# Shaping a minibinder against a Salinisphaera response regulator receiver

The target is the receiver of a response regulator from Salinisphaera, and the sequence used here may be just one domain of the protein. The site is a largely hydrophobic surface where a strand and its neighbouring loops lie between a short helix and a long one.

Target sequence: MVLVDLEPWSVDRLDVALAEAGFQVLACVSEPSALFDRVIELEPDVVIASSNSARRDTLESLMHIGERYPKPMLMLSDAIDPDTVGDAAAAGISTYAVQGVSADMLRSLIEVTVGHFRAREQLQAELDSTRRQMSEREVITRAKCLLMERYGMTEANAYTTLRNMAMARRRRLIAVARWVLERGTV

Starting binder, a helical design of 67 residues: SEEYREVARRVLELFREYRRRGGSPRERATLALQAAQLAAPDPPEGVRAYLDMSDEELERLLERAAQ

Computed backbone of the complex, before any changes:
């Protein structure tokens, strides 16, 4: 895992606590601008950010990681600020928690962080699939409507025509529907 | 989702251990934050309500999330 400790004067010794919890710390990054490159280089399983407060440059660096190279991300803070919690969630941080918990709880928080990340990934994949299915239905519907208007077909006959074209050409129905719309004819 | 419920079950388990064994105010605050995050996966509002919630109320909330 990659540890981000943006306040190097901290007395928490988070690297020691992580080692006691049984994790390998691949790097400690003190500059937010270096974080993305270190994540790409080291391919960590989890990114942990520790700060007395969520600084804007830290949140921006974590957001950049989440957009380009998503990882489970845990933020540990010395104090709770409702605005900071909201900003962290908006940045794509998987879990927000308070510093100074036991090694056993820290281990469990990392597990929870990975779980939140997986749940969000699963939801996103389901949403993307649903959007693809709806878009394909729209294209097929428009192709059927074109056939109905141009050739006076019933909806059922238009659908059968598209299916027969797909079978004859060894193509998926959506590909044939797009072809019909592009040409304006069968 | 089942992944969400699995996370909720893990947090419920941690909170039950906290109640049985005791723990620090920081650990209680951390568990309240986890409950808030489960109740509102989008940016949470009213985080302070979860910090102030009784142990009984918080456990019931976690039980509902775990189901």
């Amino acid at each position: 895992m990659v540890l981000v400790d943006l306040e190097p004067w901290s007395v928490d010794r988070l690297d020691v606590a992580l080692a006691e919890a049984g994790f390998q710390v691949l790097a400690c990054v003190s500059e937010p601008s270096a974080l993305f490159d270190r994540v790409i280089e080291l391919e960590p399983d989890v990114v942990i950010a520790s700060s007395n407060s969520a600084r804007r440059d830290t949140l921006e660096s974590l957001m950049h990681i989440g957009e380009r190279y998503p990882k489970p991300m845990l933020m540990l803070s010395d104090a709770i600020d409702p605005d900071t919690v909201g900003d962290a969630a908006a940045a794509g941080i998987s879990t927000y928690a308070v510093q100074g918990v036991s090694a056993d709880m820290l281990r469990s928080l990392i597990e929870v962080t990975v779980g939140h990340f997986r749940a969000r990934e699963q939801l996103q994949a389901e949403l993307d699939s649903t959007r693809r299915q709806m878009s394909e239905r729209e294209v097929i519907t428009r192709a059927k409507c074109l056939l109905m208007e141009r050739y006076g077909m019933t909806e059922a006959n238009a659908y059968t025509t598209l299916r027969n074209m797909a079978m004859a050409r060894r193509r998926r129905l959506i590909a044939v529907a797009r072809w019909v719309l592009e040409r304006g004819t069968v | 989702s089942e992944e969400y419920r699995e996370v909720a079950r893990r947090v419920l388990e941690l909170f039950r251990e906290y109640r049985r064994r005791g723990g620090s105010p920081r650990e209680r605050a951390t568990l309240a934050l986890q409950a808030a995050q489960l109740a509102a996966p989008d940016p949470p509002e009213g985080v302070r309500a979860y910090l102030d919630m009784s142990d009984e109320e918080l456990e019931r909330l976690l039980e509902r999330a775990a189901q």

The binder's first helix runs along the target's long helix, from Ser108 to Gln122. Its second lies against the strand spanning Thr95 to Val98, and its third reaches the target's Ile80, Val85 and Ala89.

All structures here are computed, and so is every verdict on whether a mutation strengthens binding, weakens it or leaves it alone; nothing is measured. Each step mutates the working design, meaning the best binder so far, and is compared with it.

## Step 1: p.Gln37Phe

Gln37, in the binder's second helix, hydrogen-bonds to the backbone of target Ser94 and rests against His116. Replacing it with phenylalanine gives a predicted gain, and the variant becomes the working design.

The ring lies against the target's Val85, Ala89, Ile93, Ser94, Thr95 and Tyr96. Covering this mostly nonpolar patch probably outweighs the lost hydrogen bonds, which include those from binder Glu27 to target Ser102.

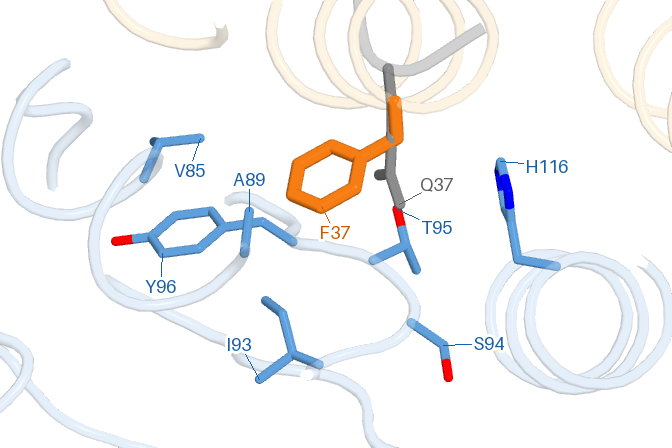
The p.Gln37Phe mutation near target Val85, Ala89, Tyr96 and His116, with the old side chain gray, the new one orange and target residues blue. In every panel, a dashed line is a polar contact in that particular model; the description keeps to bonds found in a majority of the models.

## Step 2: p.Leu31Arg

Leu31, also in the second helix, touches target Met105. With arginine here the predicted effect is strongly negative, and the mutation is dropped.

The binder can no longer be placed reliably, so there are no new contacts to read. A charged group is presumably a poor partner for the greasy methionine side chain.

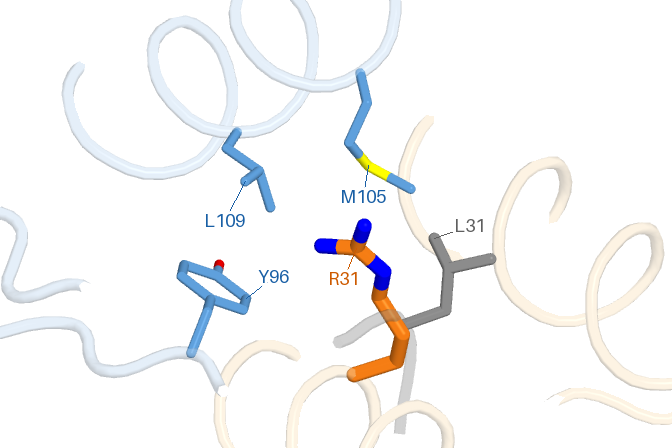
Binder p.Leu31Arg beside target Tyr96, Met105 and Leu109.

## Step 3: p.Val11Ala

Val11 in the binder's first helix meets Val112 on the target's long helix. Trimming it to alanine is expected to hurt badly, so valine stays.

No trustworthy complex emerges. Alanine is a good helix former, which suggests that the trouble is the missing hydrophobic bulk against Val112.

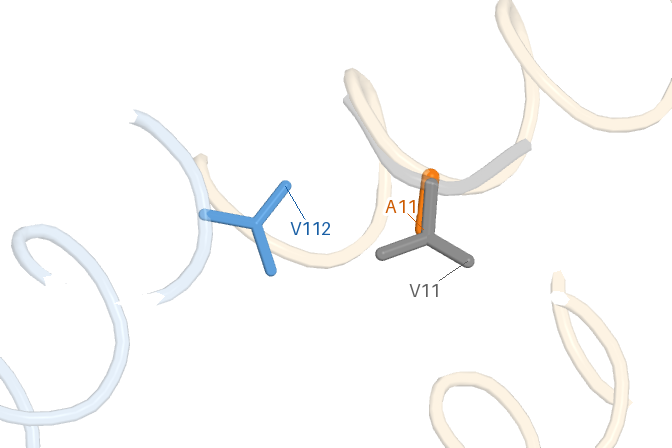
Binder p.Val11Ala near target Val112, with the variant superimposed on the earlier design's pose.

## Step 4: p.Leu38Lys

Leu38, late in the binder's second helix, leans on target His116. Lysine in its place brings a large predicted loss and is discarded.

The modelled binding mode becomes uncertain. Lysine is flexible and charged, and may be unable to reproduce the compact nonpolar surface that leucine offers the histidine ring.

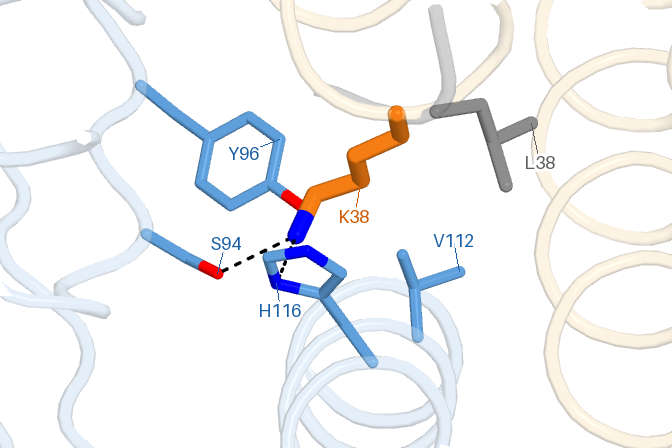
Binder p.Leu38Lys with target Ser94, Tyr96, Val112 and His116.

## Step 5: p.Leu38Tyr

The same leucine against target His116 now becomes tyrosine. The predicted effect is sharply negative, and the working design keeps Leu38.

Again the complex cannot be modelled with confidence. Since both a charged chain and an aromatic ring fare poorly, leucine's size and shape probably matter along with its hydrophobicity.

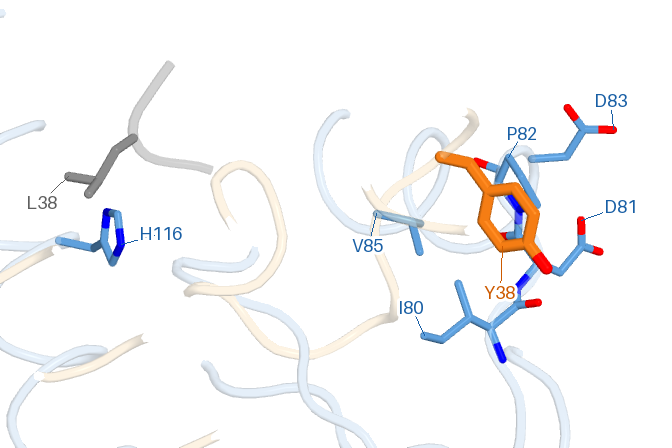
Binder p.Leu38Tyr, overlaid on the earlier design's pose, with target Ile80, Pro82, Val85 and His116.

## Step 6: p.Phe37Ile

Here isoleucine replaces binder Phe37, whose ring spans the target patch from Val85 and Ala89 to Tyr96. The result is a predicted loss, so phenylalanine remains.

Isoleucine touches only the target's Thr95 and His116. Like the original glutamine, it misses Val85 and Ala89, suggesting that this position rewards the reach and flat face of a ring more than hydrophobicity alone.

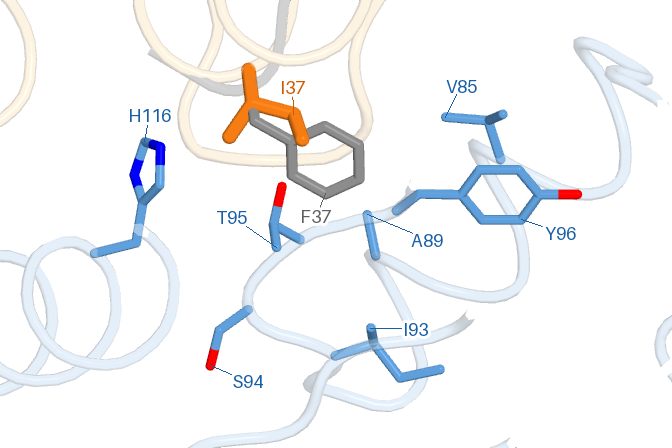
Binder p.Phe37Ile among target Val85, Ala89, Thr95, Tyr96 and His116.

## Step 7: p.Thr30Val

Thr30, in the binder's second helix, sits against target Ala97 and Leu109 and hydrogen-bonds to the backbone of Val98. Valine has nearly the same shape without the hydroxyl. Predicted binding is essentially unchanged, and threonine is retained.

Valine keeps the packing and gives up the hydrogen bond. Elsewhere, binder Glu3 reaches target Arg118, while binder Gln34 touches target Val112 and bonds to His116. Either the bond to Val98 is worth little or these additions offset it.

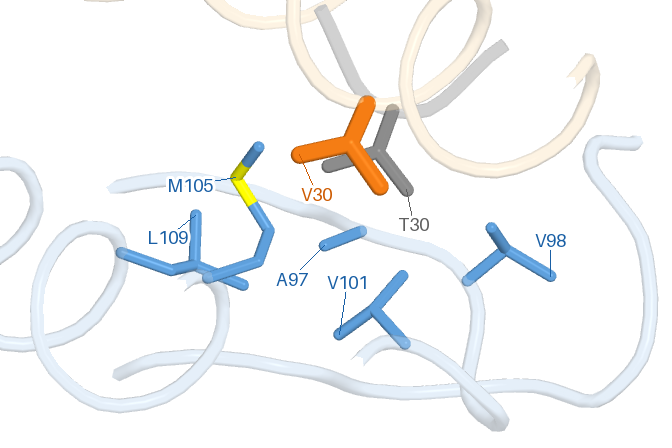
Binder p.Thr30Val next to target Ala97, Val98 and Leu109.

## Step 8: p.Tyr4Thr

Near the start of the binder's first helix, Tyr4 lies on the target's Ala119, Arg120 and Leu123. Threonine here is expected to help, and it joins Phe37 in the working design.

The smaller residue only grazes target Ala119, while binder Glu3 and Gln34 pick up the same contacts seen in step 7. Removing the ring may let the helix settle more comfortably. Those contacts came with no predicted gain before, however, so they do not fully explain this one.

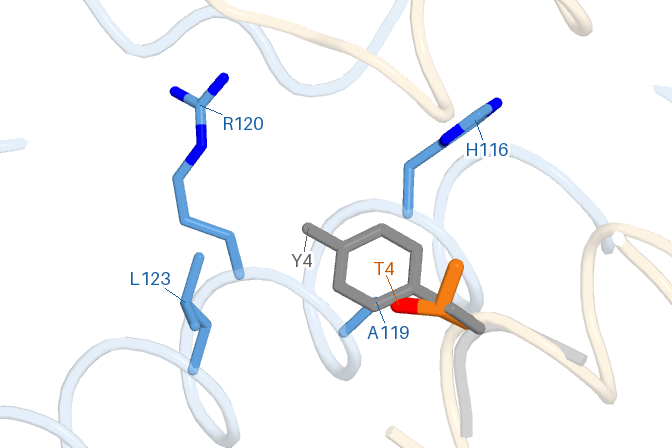
Binder p.Tyr4Thr alongside target His116, Ala119, Arg120 and Leu123.

## Step 9: p.Leu51Phe

Leu51, in the binder's third helix, contacts Ile80 in a target loop. Phenylalanine produces a large predicted loss and is not kept.

The ring still touches Ile80, so the contacts offer no explanation. It might fit awkwardly among the binder's own helices, but that is conjecture.

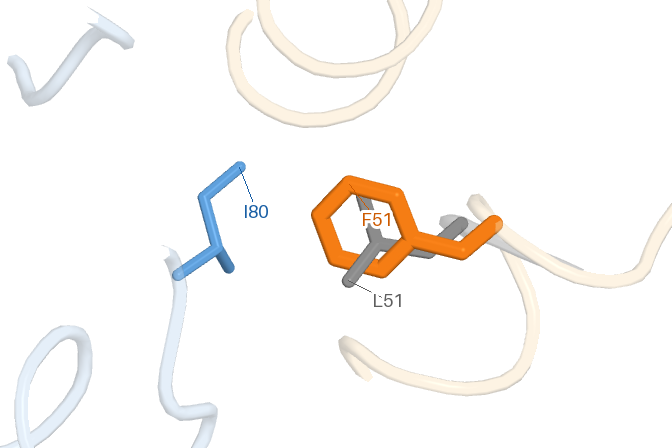
Binder p.Leu51Phe facing target Ile80.

## Step 10: p.Glu3Leu

Binder Glu3 lies against the target's Arg118, Ala119 and Gln122, and its backbone hydrogen-bonds to Gln122. Swapping it for leucine is expected to hurt considerably, and glutamate stays.

This variant has no dependable docked structure. Losing an acid near an arginine could matter, but Glu3 makes no modelled salt bridge, so the cause is unclear.

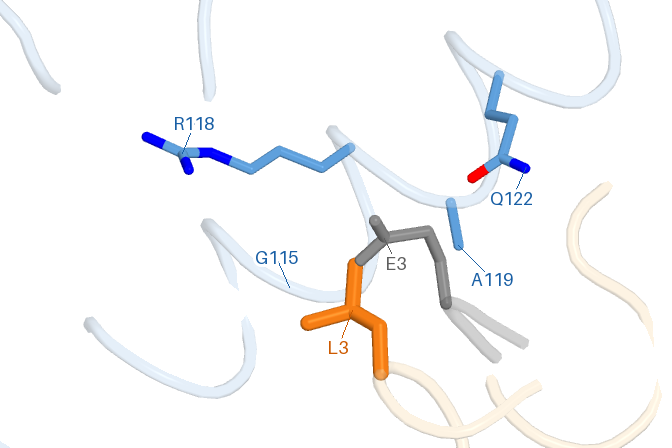
Binder p.Glu3Leu near target Gly115, Arg118, Ala119 and Gln122.

## Step 11: p.Thr30Ser and p.Pro44Gly

Binder Thr30, which touches target Ala97 and Leu109 and bonds to the Val98 backbone, becomes serine. Pro44 in the binder's third helix, by now without any steady target contact, becomes glycine. Together their predicted effect is positive, and both enter the working design.

Serine preserves threonine's contacts. Glycine brushes the target's Pro82, Val85 and Gly86, and the adjacent binder Pro43 comes to rest on target Ala89. A smaller, more flexible residue may let the third helix approach more closely, but neither mutation is tested alone, so neither can take the credit.

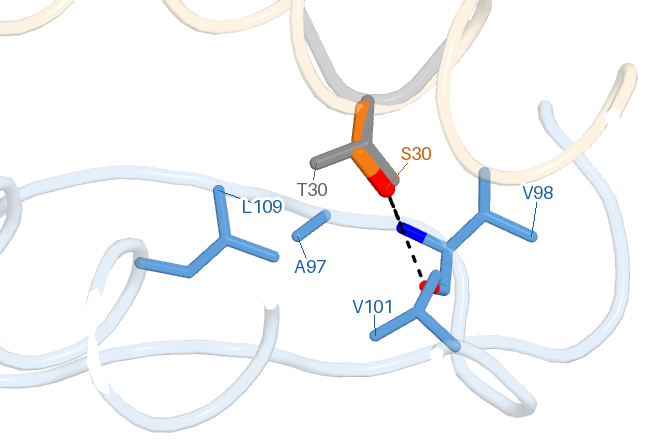
Binder p.Thr30Ser with target Ala97, Val98, Val101 and Leu109.

## Step 12: p.Val7Tyr and p.Leu33Trp

Val7 in the binder's first helix meets target Gly115 and His116, while Leu33 in the second nestles among target Ile80, Val85, Tyr96 and Ala97. They become tyrosine and tryptophan, respectively. The predicted loss is large, and the pair is set aside.

No convincing arrangement of the complex is found. Crowding is plausible, since both positions already lie close to the target, though either ring or both could be responsible.

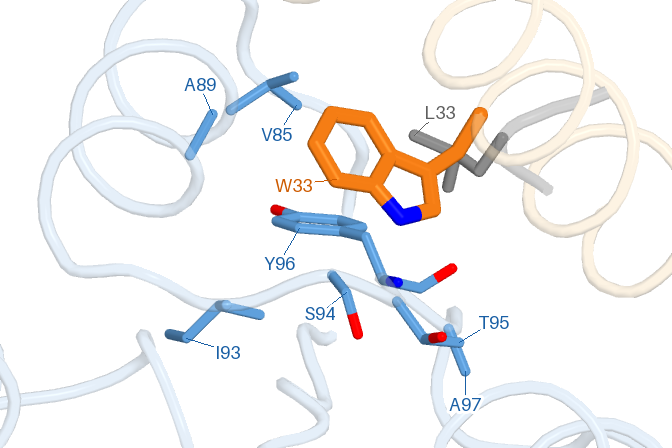
Binder p.Leu33Trp among target Val85, Ala89, Tyr96 and Ala97.

## Step 13: p.Gln34Phe

Gln34, central in the binder's second helix, hydrogen-bonds to the target's Thr95, His116 and Tyr96 backbone, and packs against Thr95, Leu109 and Val112. For phenylalanine the predicted effect is strongly negative, so glutamine stays.

The ring keeps that packing and reaches target Leu74, but cannot make the hydrogen bonds. Binder Val47 gains target Val85, whereas binder Leu31 loses target Met105 and binder Glu3 loses Arg118 and its bond to Gln122. Unlike position 37, this spot appears to need an amide to satisfy the polar groups it covers.

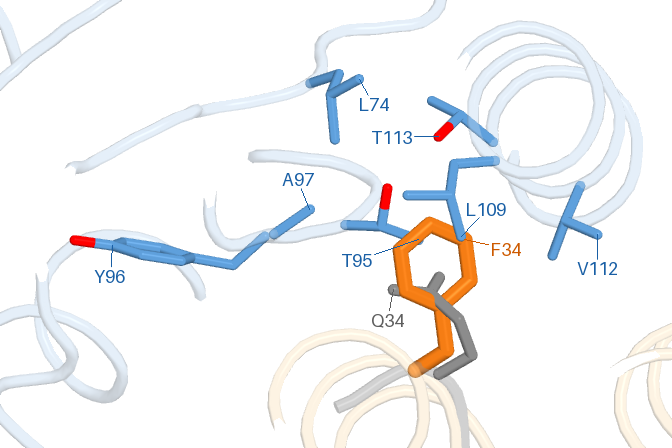
Binder p.Gln34Phe surrounded by target Leu74, Thr95, Tyr96, Leu109 and Val112.

## Step 14: p.Val7Ala and p.Leu33Thr

Binder Val7, against target Gly115 and His116, shrinks to alanine. Binder Leu33, against target Ile80, Val85, Tyr96 and Ala97, shrinks to threonine. The combination is expected to hurt and is not carried forward.

Alanine retains only His116, and threonine only Tyr96. The first helix seems to shift: binder Glu3 trades target Arg118 and Gln122 for His116 and Arg120, and binder Thr4 bonds to His116. Thinner hydrophobic packing is the likely cost, though it cannot be divided between the mutations.

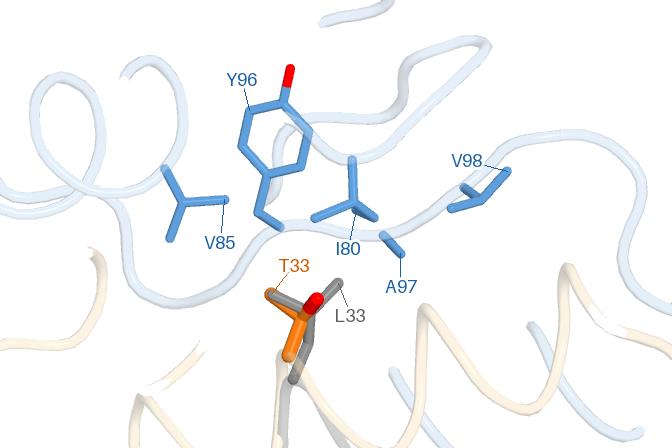
Binder p.Leu33Thr beside target Ile80, Val85, Tyr96 and Ala97.

## Step 15: p.Glu3Leu

Leucine again replaces binder Glu3, now in a design carrying Ser30 and Gly44. The glutamate still touches target Arg118, Ala119 and Gln122, with a backbone bond to Gln122. This time the predicted effect is neutral, and the working design stands.

Leucine touches the same residues without the backbone bond, and binder Arg26 gains a salt bridge to target Asp78. The contrast with step 10 suggests that the acid is not essential in itself; perhaps the newer design holds its position better.

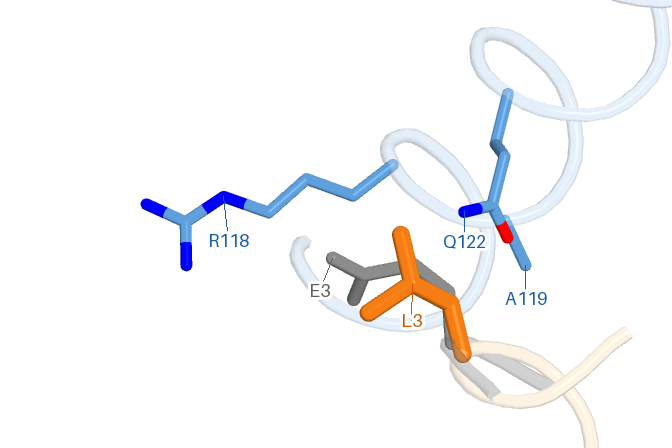
Binder p.Glu3Leu against target Arg118, Ala119 and Gln122.

## Step 16: p.Glu3Ala

Binder Glu3, with those same contacts to target Arg118, Ala119 and Gln122, is cut back to alanine. This is expected neither to help nor to hurt, and glutamate is kept.

Alanine loses Arg118 but holds Ala119, Gln122 and the backbone bond. In this background, the side chain seems to contribute little.

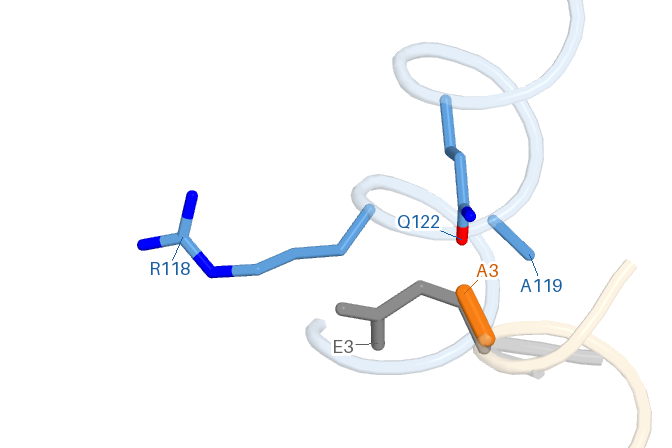
Binder p.Glu3Ala by target Arg118, Ala119 and Gln122.

## The resulting design

The best design is the one from step 11, carrying p.Tyr4Thr, p.Thr30Ser, p.Gln37Phe and p.Pro44Gly. It shows a large predicted gain over the start, and its interface is modelled with confidence.

Final sequence: SEETREVARRVLELFREYRRRGGSPRERASLALQAAFLAAPDPGEGVRAYLDMSDEELERLLERAAQ

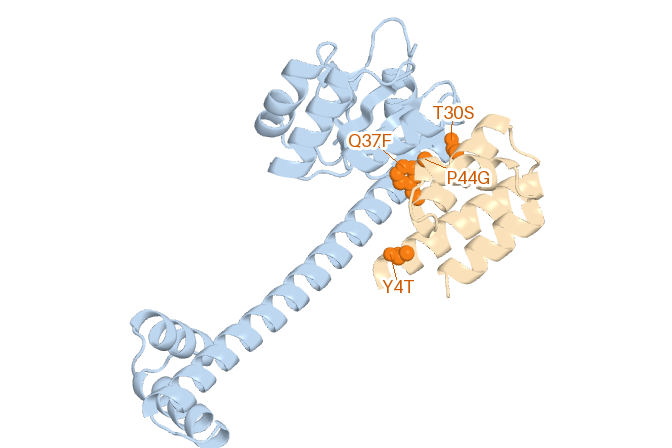
The final complex, with the target pale blue, the binder pale orange and side chains that differ from the start as orange spheres.

## What this target wants from a binder

The predictions favor an interface centred on the binder's second helix. Position 37 prefers an aromatic ring over the target's Val85, Ala89 and Tyr96. Position 34 prefers glutamine, whose hydrogen bonds link the target's strand to His116.

Around these, the models favor medium aliphatic side chains on the binder: Val11 against target Val112, Leu31 against Met105, Leu38 against His116 and Leu51 against Ile80. Binder Val7 and Leu33 are also best left alone, though they are tested only together. Binder Arg10 keeps its salt bridge to target Glu111, but its importance is untested.

Threonine is favored over tyrosine at binder position 4, and Ser30 with Gly44 is favored as a pair. Position 3 tolerates leucine or alanine once that pair is present. The predictions argue against positive charges at 31 and 38, aromatic rings at 34, 38 and 51, and shrinking the side chains at 11 and 37.